Side-chain substitutions in an antibody Fv against adenine phosphoribosyltransferase

The target is adenine phosphoribosyltransferase from Betaproteobacteria, a purine salvage enzyme.

Target sequence: MNLLDYLPGVPDFPKPGILFRDISPLLANPAAFKETIAQLDALAKTFDYTHILGIESRGFIFGSALAHHAHKGFAIARKPNKLPLASHREQYGLEYGSDSLEIQQSTLPTNAKVLLIDDVLATGGTLIAADKLLRSAGFQVSGAITLLEIAVLNGSEQLEKNHIHHKSVLRS

Starting Fv: VH: QVQLVQSGAEVKKPGASVKVSCKASGYIFKYVPIHWVRQAPGQGLEWMGYILDWRRTTKYNEKFKGKATMTSDTSASTAYMELSSLRSDDTAVYYCARDHNGELILEYWGQGTTVTVSS VL: DIVMTQSPSTLSASVGDRVTITCKASQSIGLYLAWYQQKPGKAPKLLISDAKRLQSGVPSRFSGSGSGTEFTLTISSLQPDDFATYFCQQALMTPITFGQGTKLEIK

This is the structural model for those sequences.
Amino acid sequence: MNLLDYLPGVPDFPKPGILFRDISPLLANPAAFKETIAQLDALAKTFDYTHILGIESRGFIFGSALAHHAHKGFAIARKPNKLPLASHREQYGLEYGSDSLEIQQSTLPTNAKVLLIDDVLATGGTLIAADKLLRSAGFQVSGAITLLEIAVLNGSEQLEKNHIHHKSVLRS
Amino acid sequence: QVQLVQSGAEVKKPGASVKVSCKASGYIFKYVPIHWVRQAPGQGLEWMGYILDWRRTTKYNEKFKGKATMTSDTSASTAYMELSSLRSDDTAVYYCARDHNGELILEYWGQGTTVTVSS
Amino acid sequence: DIVMTQSPSTLSASVGDRVTITCKASQSIGLYLAWYQQKPGKAPKLLISDAKRLQSGVPSRFSGSGSGTEFTLTISSLQPDDFATYFCQQALMTPITFGQGTKLEIK
Repeated sequence: MNLLDYLPGVPDFPKPGILFRDISPLLANPAAFKETIAQLDALAKTFDYTHILGIESRGFIFGSALAHHAHKGFAIARKPNKLPLASHREQYGLEYGSDSLEIQQSTLPTNAKVLLIDDVLATGGTLIAADKLLRSAGFQVSGAITLLEIAVLNGSEQLEKNHIHHKSVLRS
Repeated sequence: QVQLVQSGAEVKKPGASVKVSCKASGYIFKYVPIHWVRQAPGQGLEWMGYILDWRRTTKYNEKFKGKATMTSDTSASTAYMELSSLRSDDTAVYYCARDHNGELILEYWGQGTTVTVSS
Repeated sequence: DIVMTQSPSTLSASVGDRVTITCKASQSIGLYLAWYQQKPGKAPKLLISDAKRLQSGVPSRFSGSGSGTEFTLTISSLQPDDFATYFCQQALMTPITFGQGTKLEIK
């Protein structure tokens, strides 16, 4: 099965110069979805991790399915002001970078080893922000995995400069 | 195994219309854009537009809006390009080409269809 | 629209020669450039994508280089099969635009 066949690209969407990858055909096909999670797990097993952090919003889909499959913990990183504001300060999210992300520190145990997951590696900015956010909060980051790397955008090089080990199921 | 087979050459009079077909095989037709490219005699390559069957999306080069109409038949894995109100300067070879997964790289090409417009 | 300008328009060379064809974009297109070969009466054939990535089945004497606005196609040692017309194409956005072509002729 060739997983890229289930990830149609839409040129110039939503605007010129942007290539949108539609994940709906992959998710809607049971065999393709199962295979995707199996291949992500094969990559994930090369890292030492206890928890998966899914990046908003499509990273939630693959992150939760993988965490369930692999019997690991799951947490989310969201854009600012989308996590619930609890009455206690230890539940506040942490923000980082110009493409700000938040996590709830109280959802991860202090000894968590976190594997980052997103659907696409483009420039690497979001994964770098998530890595810095987790490290500033005192968590270990094991690395990052993605379904698709867009090689021409040099995201791998940016992750390497920031000492983030990354693997992808597909590379285009 | 990816193959694009176009309909045969056409000779038309000014004012007529022509519909060129492009039958695809060896991949999932509806998920990959089919592009149309024109080459007038002795000239370079000119992009006309694409059709993406899955999204029912067409994108036209502004030069060909109103001249060209792109359609597709999912069940037949076939793309069509119709030229209306033909003029002598519409004489060209018309190619269909398969995109590389929406990346705007024309990986596989049909054999071309020569359209000749003469009085 | 992104204008692609090739040079030279015609190139005369002999078997065994090293040749270079240049393509300039009117704005930065990063690595989003493809090269095609076309022989008379035939459809274009993709040689190189992403400025430098050689397609399967294309001889290693072909290579691409460049980024941003300036790109080159190099044939390290011309063979008889290489006499053809070559086109560059930007793949950053629609409308897709091609260079005007470079006809490579036997000297």

The site lies mostly near the target's N-terminus, where Pro8, Val10, Pro11, Pro16 and Pro25 offer nonpolar surface among the charged Asp12, Arg21 and Asp22. Val152 adds another nonpolar patch. Antibody residues are marked HC (heavy chain) or LC (light chain), and unmarked residues belong to the target. Numbering is sequential along each chain.

Nothing here is measured: the structures are computed, and each substitution's effect is inferred from the modelled interface. Every variant is built on and compared with the incumbent, the best design so far.

Variant 1. HC I28Q replaces a CDR-H1 isoleucine that only grazes Asp5 and Tyr6. If the Fv is given this glutamine, it is predicted to bind far worse, so the starting design stays. No reliable pose emerges, and such light contacts do not readily explain so large a loss.

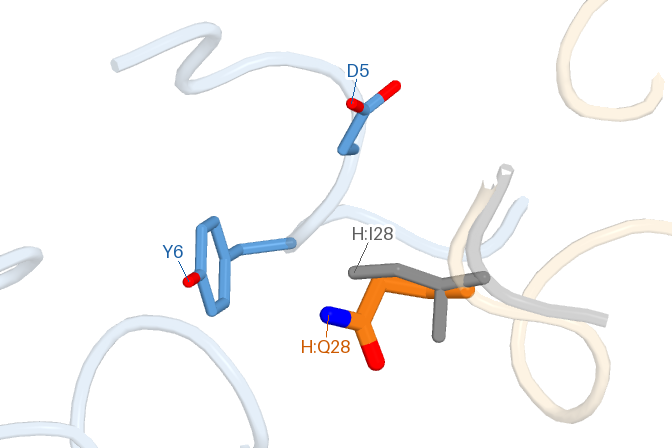
HC I28Q beside Asp5 and Tyr6, with the old side chain gray, the new one orange and target residues blue. Dashes in these pictures mark polar contacts in a single prediction; the description keeps to bonds found in a majority of the models.

Variant 2. HC Y50R changes a CDR-H2 tyrosine that rests against Pro11. With arginine there, the Fv is expected to bind much less readily, and tyrosine is kept. The complex cannot be modelled with confidence. Aromatic rings pack well against proline, and a flexible, charged side chain is probably a poor substitute.

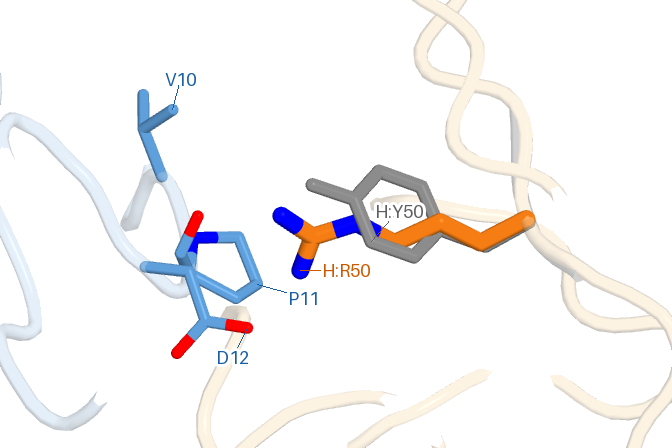
HC Y50R laid onto the incumbent's pose, near Val10, Pro11 and Asp12.

Variant 3. LC Y32L+M93I alters a CDR-L1 tyrosine lying on Val152 and a CDR-L3 methionine lying on Pro16 and Gly17. Should the Fv carry both, its predicted affinity falls, so neither is adopted. The pose is uncertain, and the loss cannot be assigned to either substitution alone.

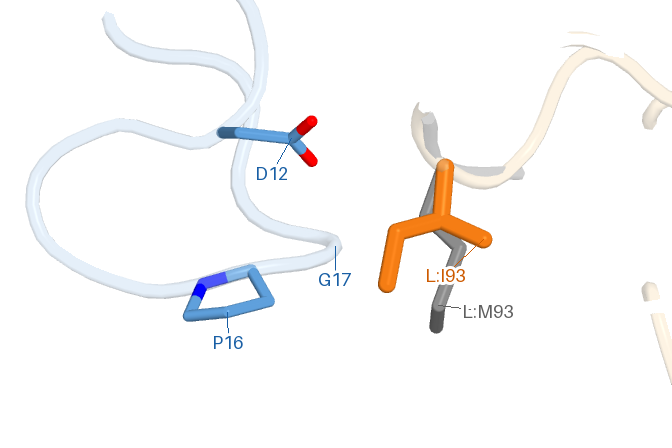
LC M93I with Asp12, Pro16 and Gly17.

Variant 4. HC L52F replaces a CDR-H2 leucine that just reaches Gly9 and Val10. Given phenylalanine, the Fv is predicted to bind better, and this variant becomes the incumbent. The ring lies across Gly9, Val10 and Pro11. Its broader packing apparently outweighs the loss of a salt bridge between HC Arg55 and Asp22.

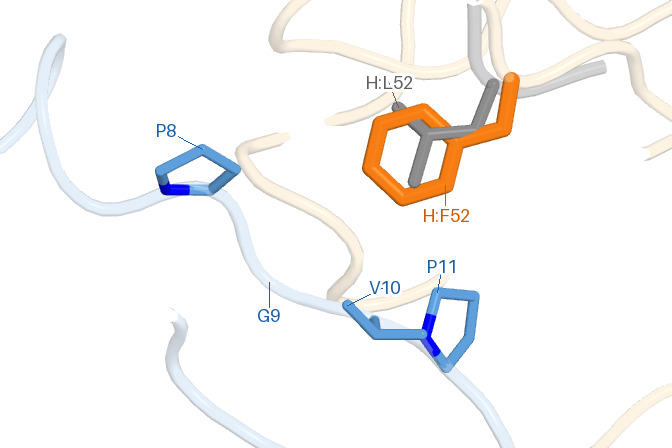
HC L52F with Pro8, Gly9, Val10 and Pro11.

Variant 5. HC F52P exchanges that same ring, with its contacts from Gly9 to Pro11, for proline. The Fv is now expected to bind much less readily, and phenylalanine stays. There is no dependable pose, but proline probably lacks the reach to cover this stretch and may also distort the loop.

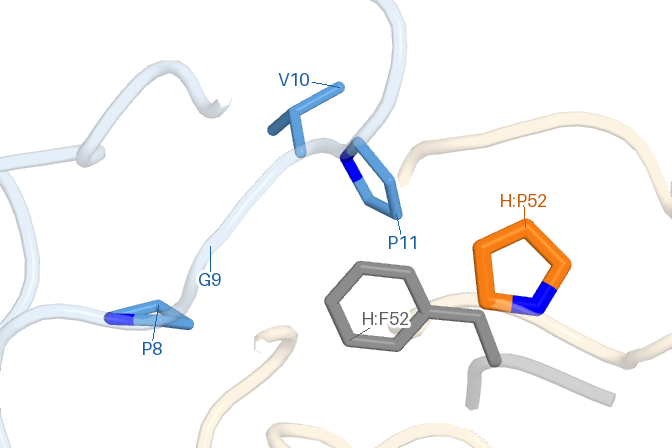
HC F52P with Pro8, Gly9, Val10 and Pro11.

Variant 6. LC L31W changes a CDR-L1 leucine that sits against Val152. Should the Fv carry tryptophan here, its computed affinity falls steeply, so leucine remains. The binding geometry is unresolved, though the large indole may simply not fit where leucine does.

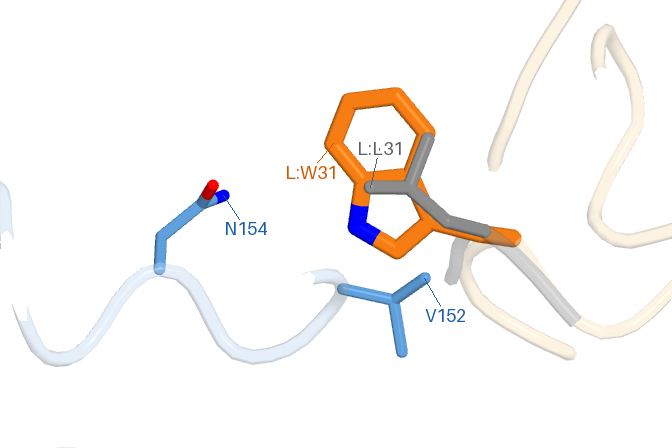
LC L31W with Val152 and Asn154.

Variant 7. HC G102T replaces a CDR-H3 glycine that brushes Gly9, Pro11 and Leu19. If given threonine, the Fv is predicted to bind far worse, and the incumbent stands. No trustworthy pose results. The branched side chain may crowd the target, or the loop may need backbone angles that favor glycine.

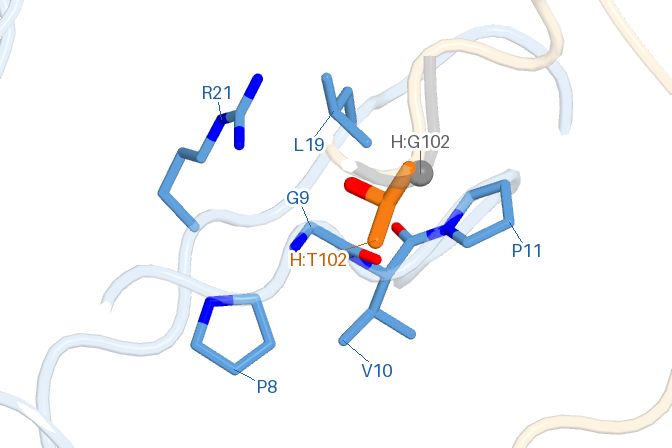
HC G102T laid onto the incumbent's pose, among Pro8 to Pro11, Leu19 and Arg21.

Variant 8. HC L104F + LC M93Y changes a CDR-H3 leucine on Pro11 and the methionine on Pro16 and Gly17. With both rings, the Fv is expected to bind less readily, and the pair is dropped. Each ring keeps its predecessor's partners, but the hydrogen bonds of HC Asn101 rearrange, LC Leu92 leaves Gly17, and LC Thr94 loses its backbone hydrogen bond to Asp12. Added bulk at either position may be displacing neighbors.

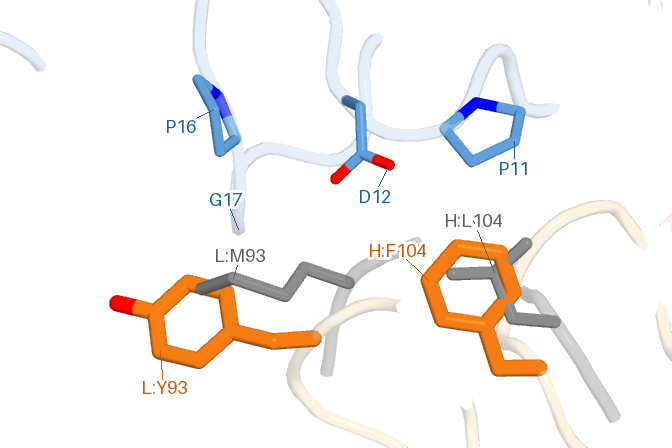
HC L104F + LC M93Y with Pro11, Asp12, Pro16 and Gly17.

Variant 9. HC W54Y + LC Y32R replaces two aromatics. The CDR-H2 tryptophan contacts Pro8, Asp22 and Pro25 and hydrogen-bonds to Asp22, while the LC tyrosine meets Val152. Should the Fv carry both substitutions, its predicted affinity rises, making this the incumbent. HC Tyr54 preserves the tryptophan's contacts, LC Arg32 has no lasting partner on the target, and HC Glu103 loses a hydrogen bond to Ser172. These contacts do not explain the gain, and neither substitution can take sole credit.

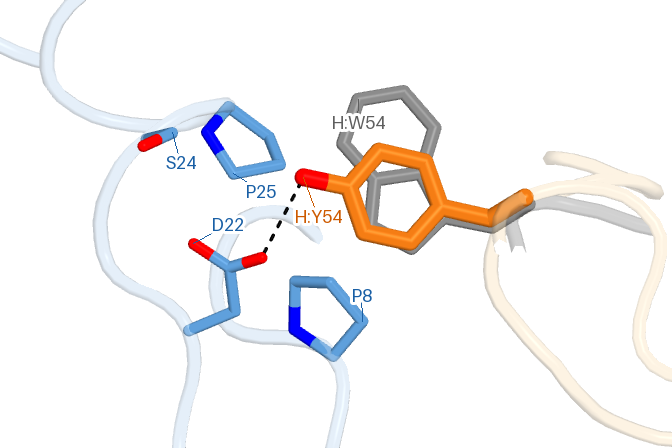
HC W54Y with Pro8, Asp22, Ser24 and Pro25.

Variant 10. HC G102A adds just a methyl group to the glycine skimming Gly9, Pro11 and Leu19. Given alanine, the Fv is predicted to bind far worse, so glycine is retained. Again no pose is reliable. Since alanine and threonine both fare poorly, the position probably needs glycine's small size or backbone freedom.

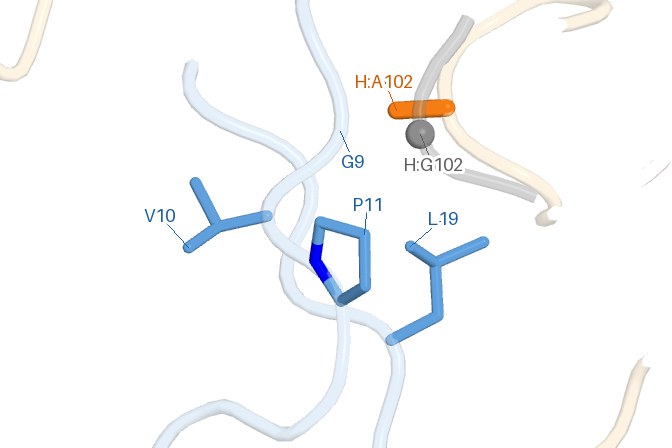
HC G102A with Gly9, Val10, Pro11 and Leu19.

Variant 11. LC M93H changes the methionine covering Pro16 and Gly17. With histidine, the Fv is expected to bind about as before, and the incumbent is unchanged. The ring contacts only Pro16, while HC Asn101 trades a hydrogen bond with the Gly9 backbone for one with that of Leu7. Methionine's contact with Gly17 therefore seems dispensable.

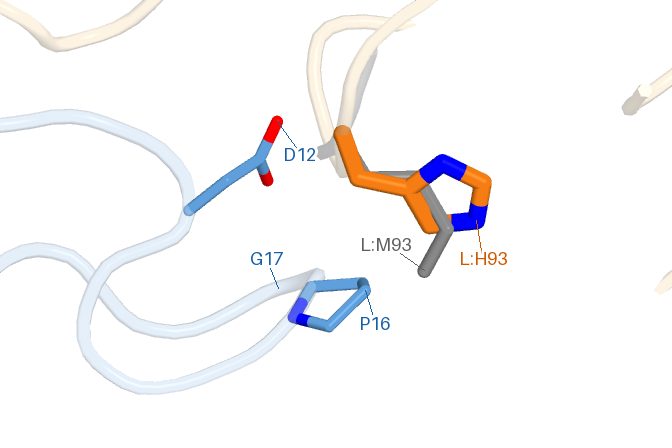
LC M93H with Asp12, Pro16 and Gly17.

Variant 12. HC Y31V + LC M93N alters a CDR-H1 tyrosine set against Pro8 and Pro25, along with the methionine on Pro16 and Gly17. Should the Fv carry both, its modelled affinity falls sharply, and neither goes forward. Valine only grazes Asp5 and Pro8, and asparagine scarcely reaches Asp12, Pro16 and Gly17. Packing of HC Ile28 against Tyr6 and LC Leu92 against Gly17 also disappears. Reduced coverage of the prolines is a plausible cause, though each substitution's share is unknown.

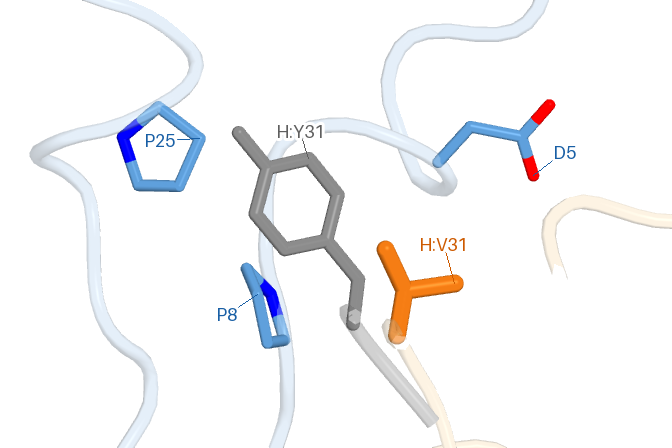
HC Y31V with Asp5, Pro8 and Pro25.

Variant 13. LC T94N replaces a CDR-L3 threonine that lies against Asp12 and hydrogen-bonds to it through both backbone and side chain. If given asparagine, the Fv is predicted to bind worse, so threonine stays. Asparagine makes the same kinds of contact, leaving the decline unexplained.

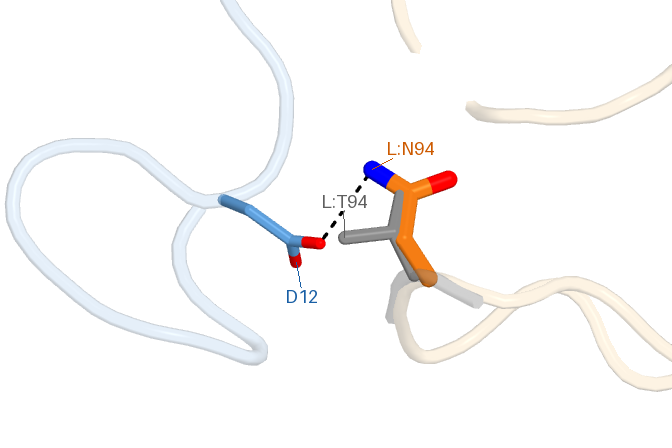
LC T94N with Asp12.

Variant 14. HC L104W changes the leucine resting on Pro11. With tryptophan, the Fv is expected to bind much as before, and leucine is kept. The indole reaches Pro11 and Asp12, and HC Tyr54 gains contact with Val10. However, HC Tyr50 leaves Pro11, and HC Asn101 loses its backbone hydrogen bonds to Gly9 and Arg21. Gains and losses appear to cancel.

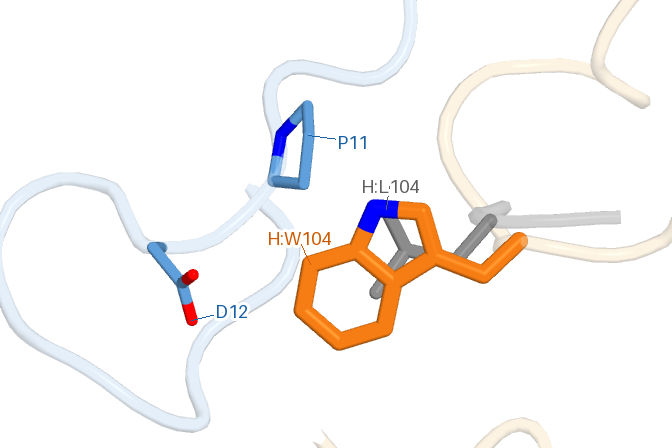
HC L104W with Pro11 and Asp12.

Variant 15. HC N101Y replaces the CDR-H3 asparagine whose backbone hydrogen-bonds to Gly9 and Arg21. Should the Fv carry tyrosine here, its predicted affinity rises, and the variant becomes the incumbent. Both backbone bonds survive, while the new side chain lies against Leu4 and Asp5 and hydrogen-bonds to Asn2 and Asp5. This added reach probably more than offsets the contact HC Phe52 loses with Pro11.

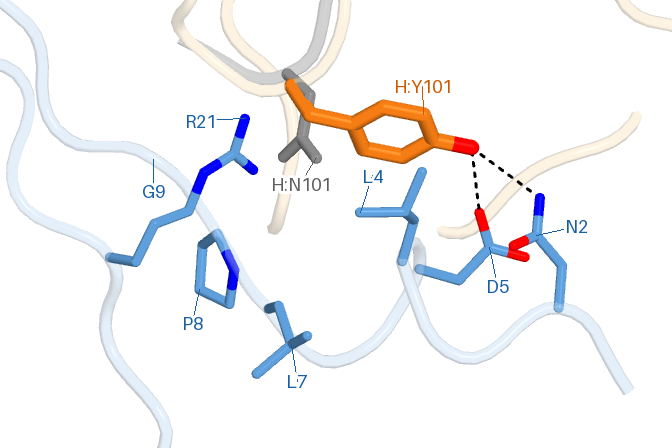
HC N101Y with Asn2, Leu4, Asp5, Leu7 to Gly9, and Arg21.

The best design overall carries HC L52F+W54Y+N101Y and LC Y32R. It is predicted to bind far better than the starting Fv, with moderate confidence in its modelled interface.

Final Fv: VH: QVQLVQSGAEVKKPGASVKVSCKASGYIFKYVPIHWVRQAPGQGLEWMGYIFDYRRTTKYNEKFKGKATMTSDTSASTAYMELSSLRSDDTAVYYCARDHYGELILEYWGQGTTVTVSS VL: DIVMTQSPSTLSASVGDRVTITCKASQSIGLRLAWYQQKPGKAPKLLISDAKRLQSGVPSRFSGSGSGTEFTLTISSLQPDDFATYFCQQALMTPITFGQGTKLEIK

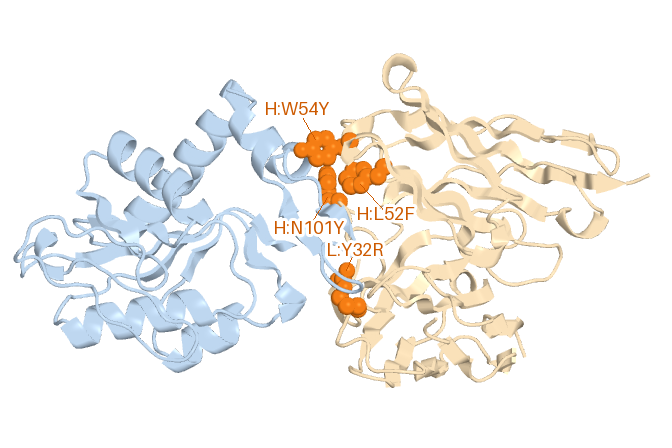
The final complex, with the target pale blue, the Fv pale orange and side chains that differ from the start as orange spheres.

Against this target, the predictions favor aromatic side chains over the proline-rich N-terminal stretch: HC Tyr31 and HC Tyr54 on Pro8 and Pro25, HC Tyr50 on Pro11, HC Phe52 on Gly9 and Val10, and HC Tyr101 on Leu4 and Asp5. HC Tyr54 is supported only in combination with LC Arg32. Aliphatic residues suit HC 28, by Tyr6, and LC 31, by Val152. The favored design also keeps polar partners for the charged residues, with HC Tyr54 bonded to Asp22, LC Thr94 to Asp12, and HC Glu103, itself never varied, salt-bridged to Arg21.

The predictions argue against replacing HC Gly102, and against glutamine at HC 28, arginine at HC 50, proline at HC 52, tryptophan at LC 31 and asparagine at LC 94. Rings at HC 104 or LC 93 bring no predicted gain, so a larger side chain seems most useful where it reaches target surface the old one left uncovered without giving up more elsewhere.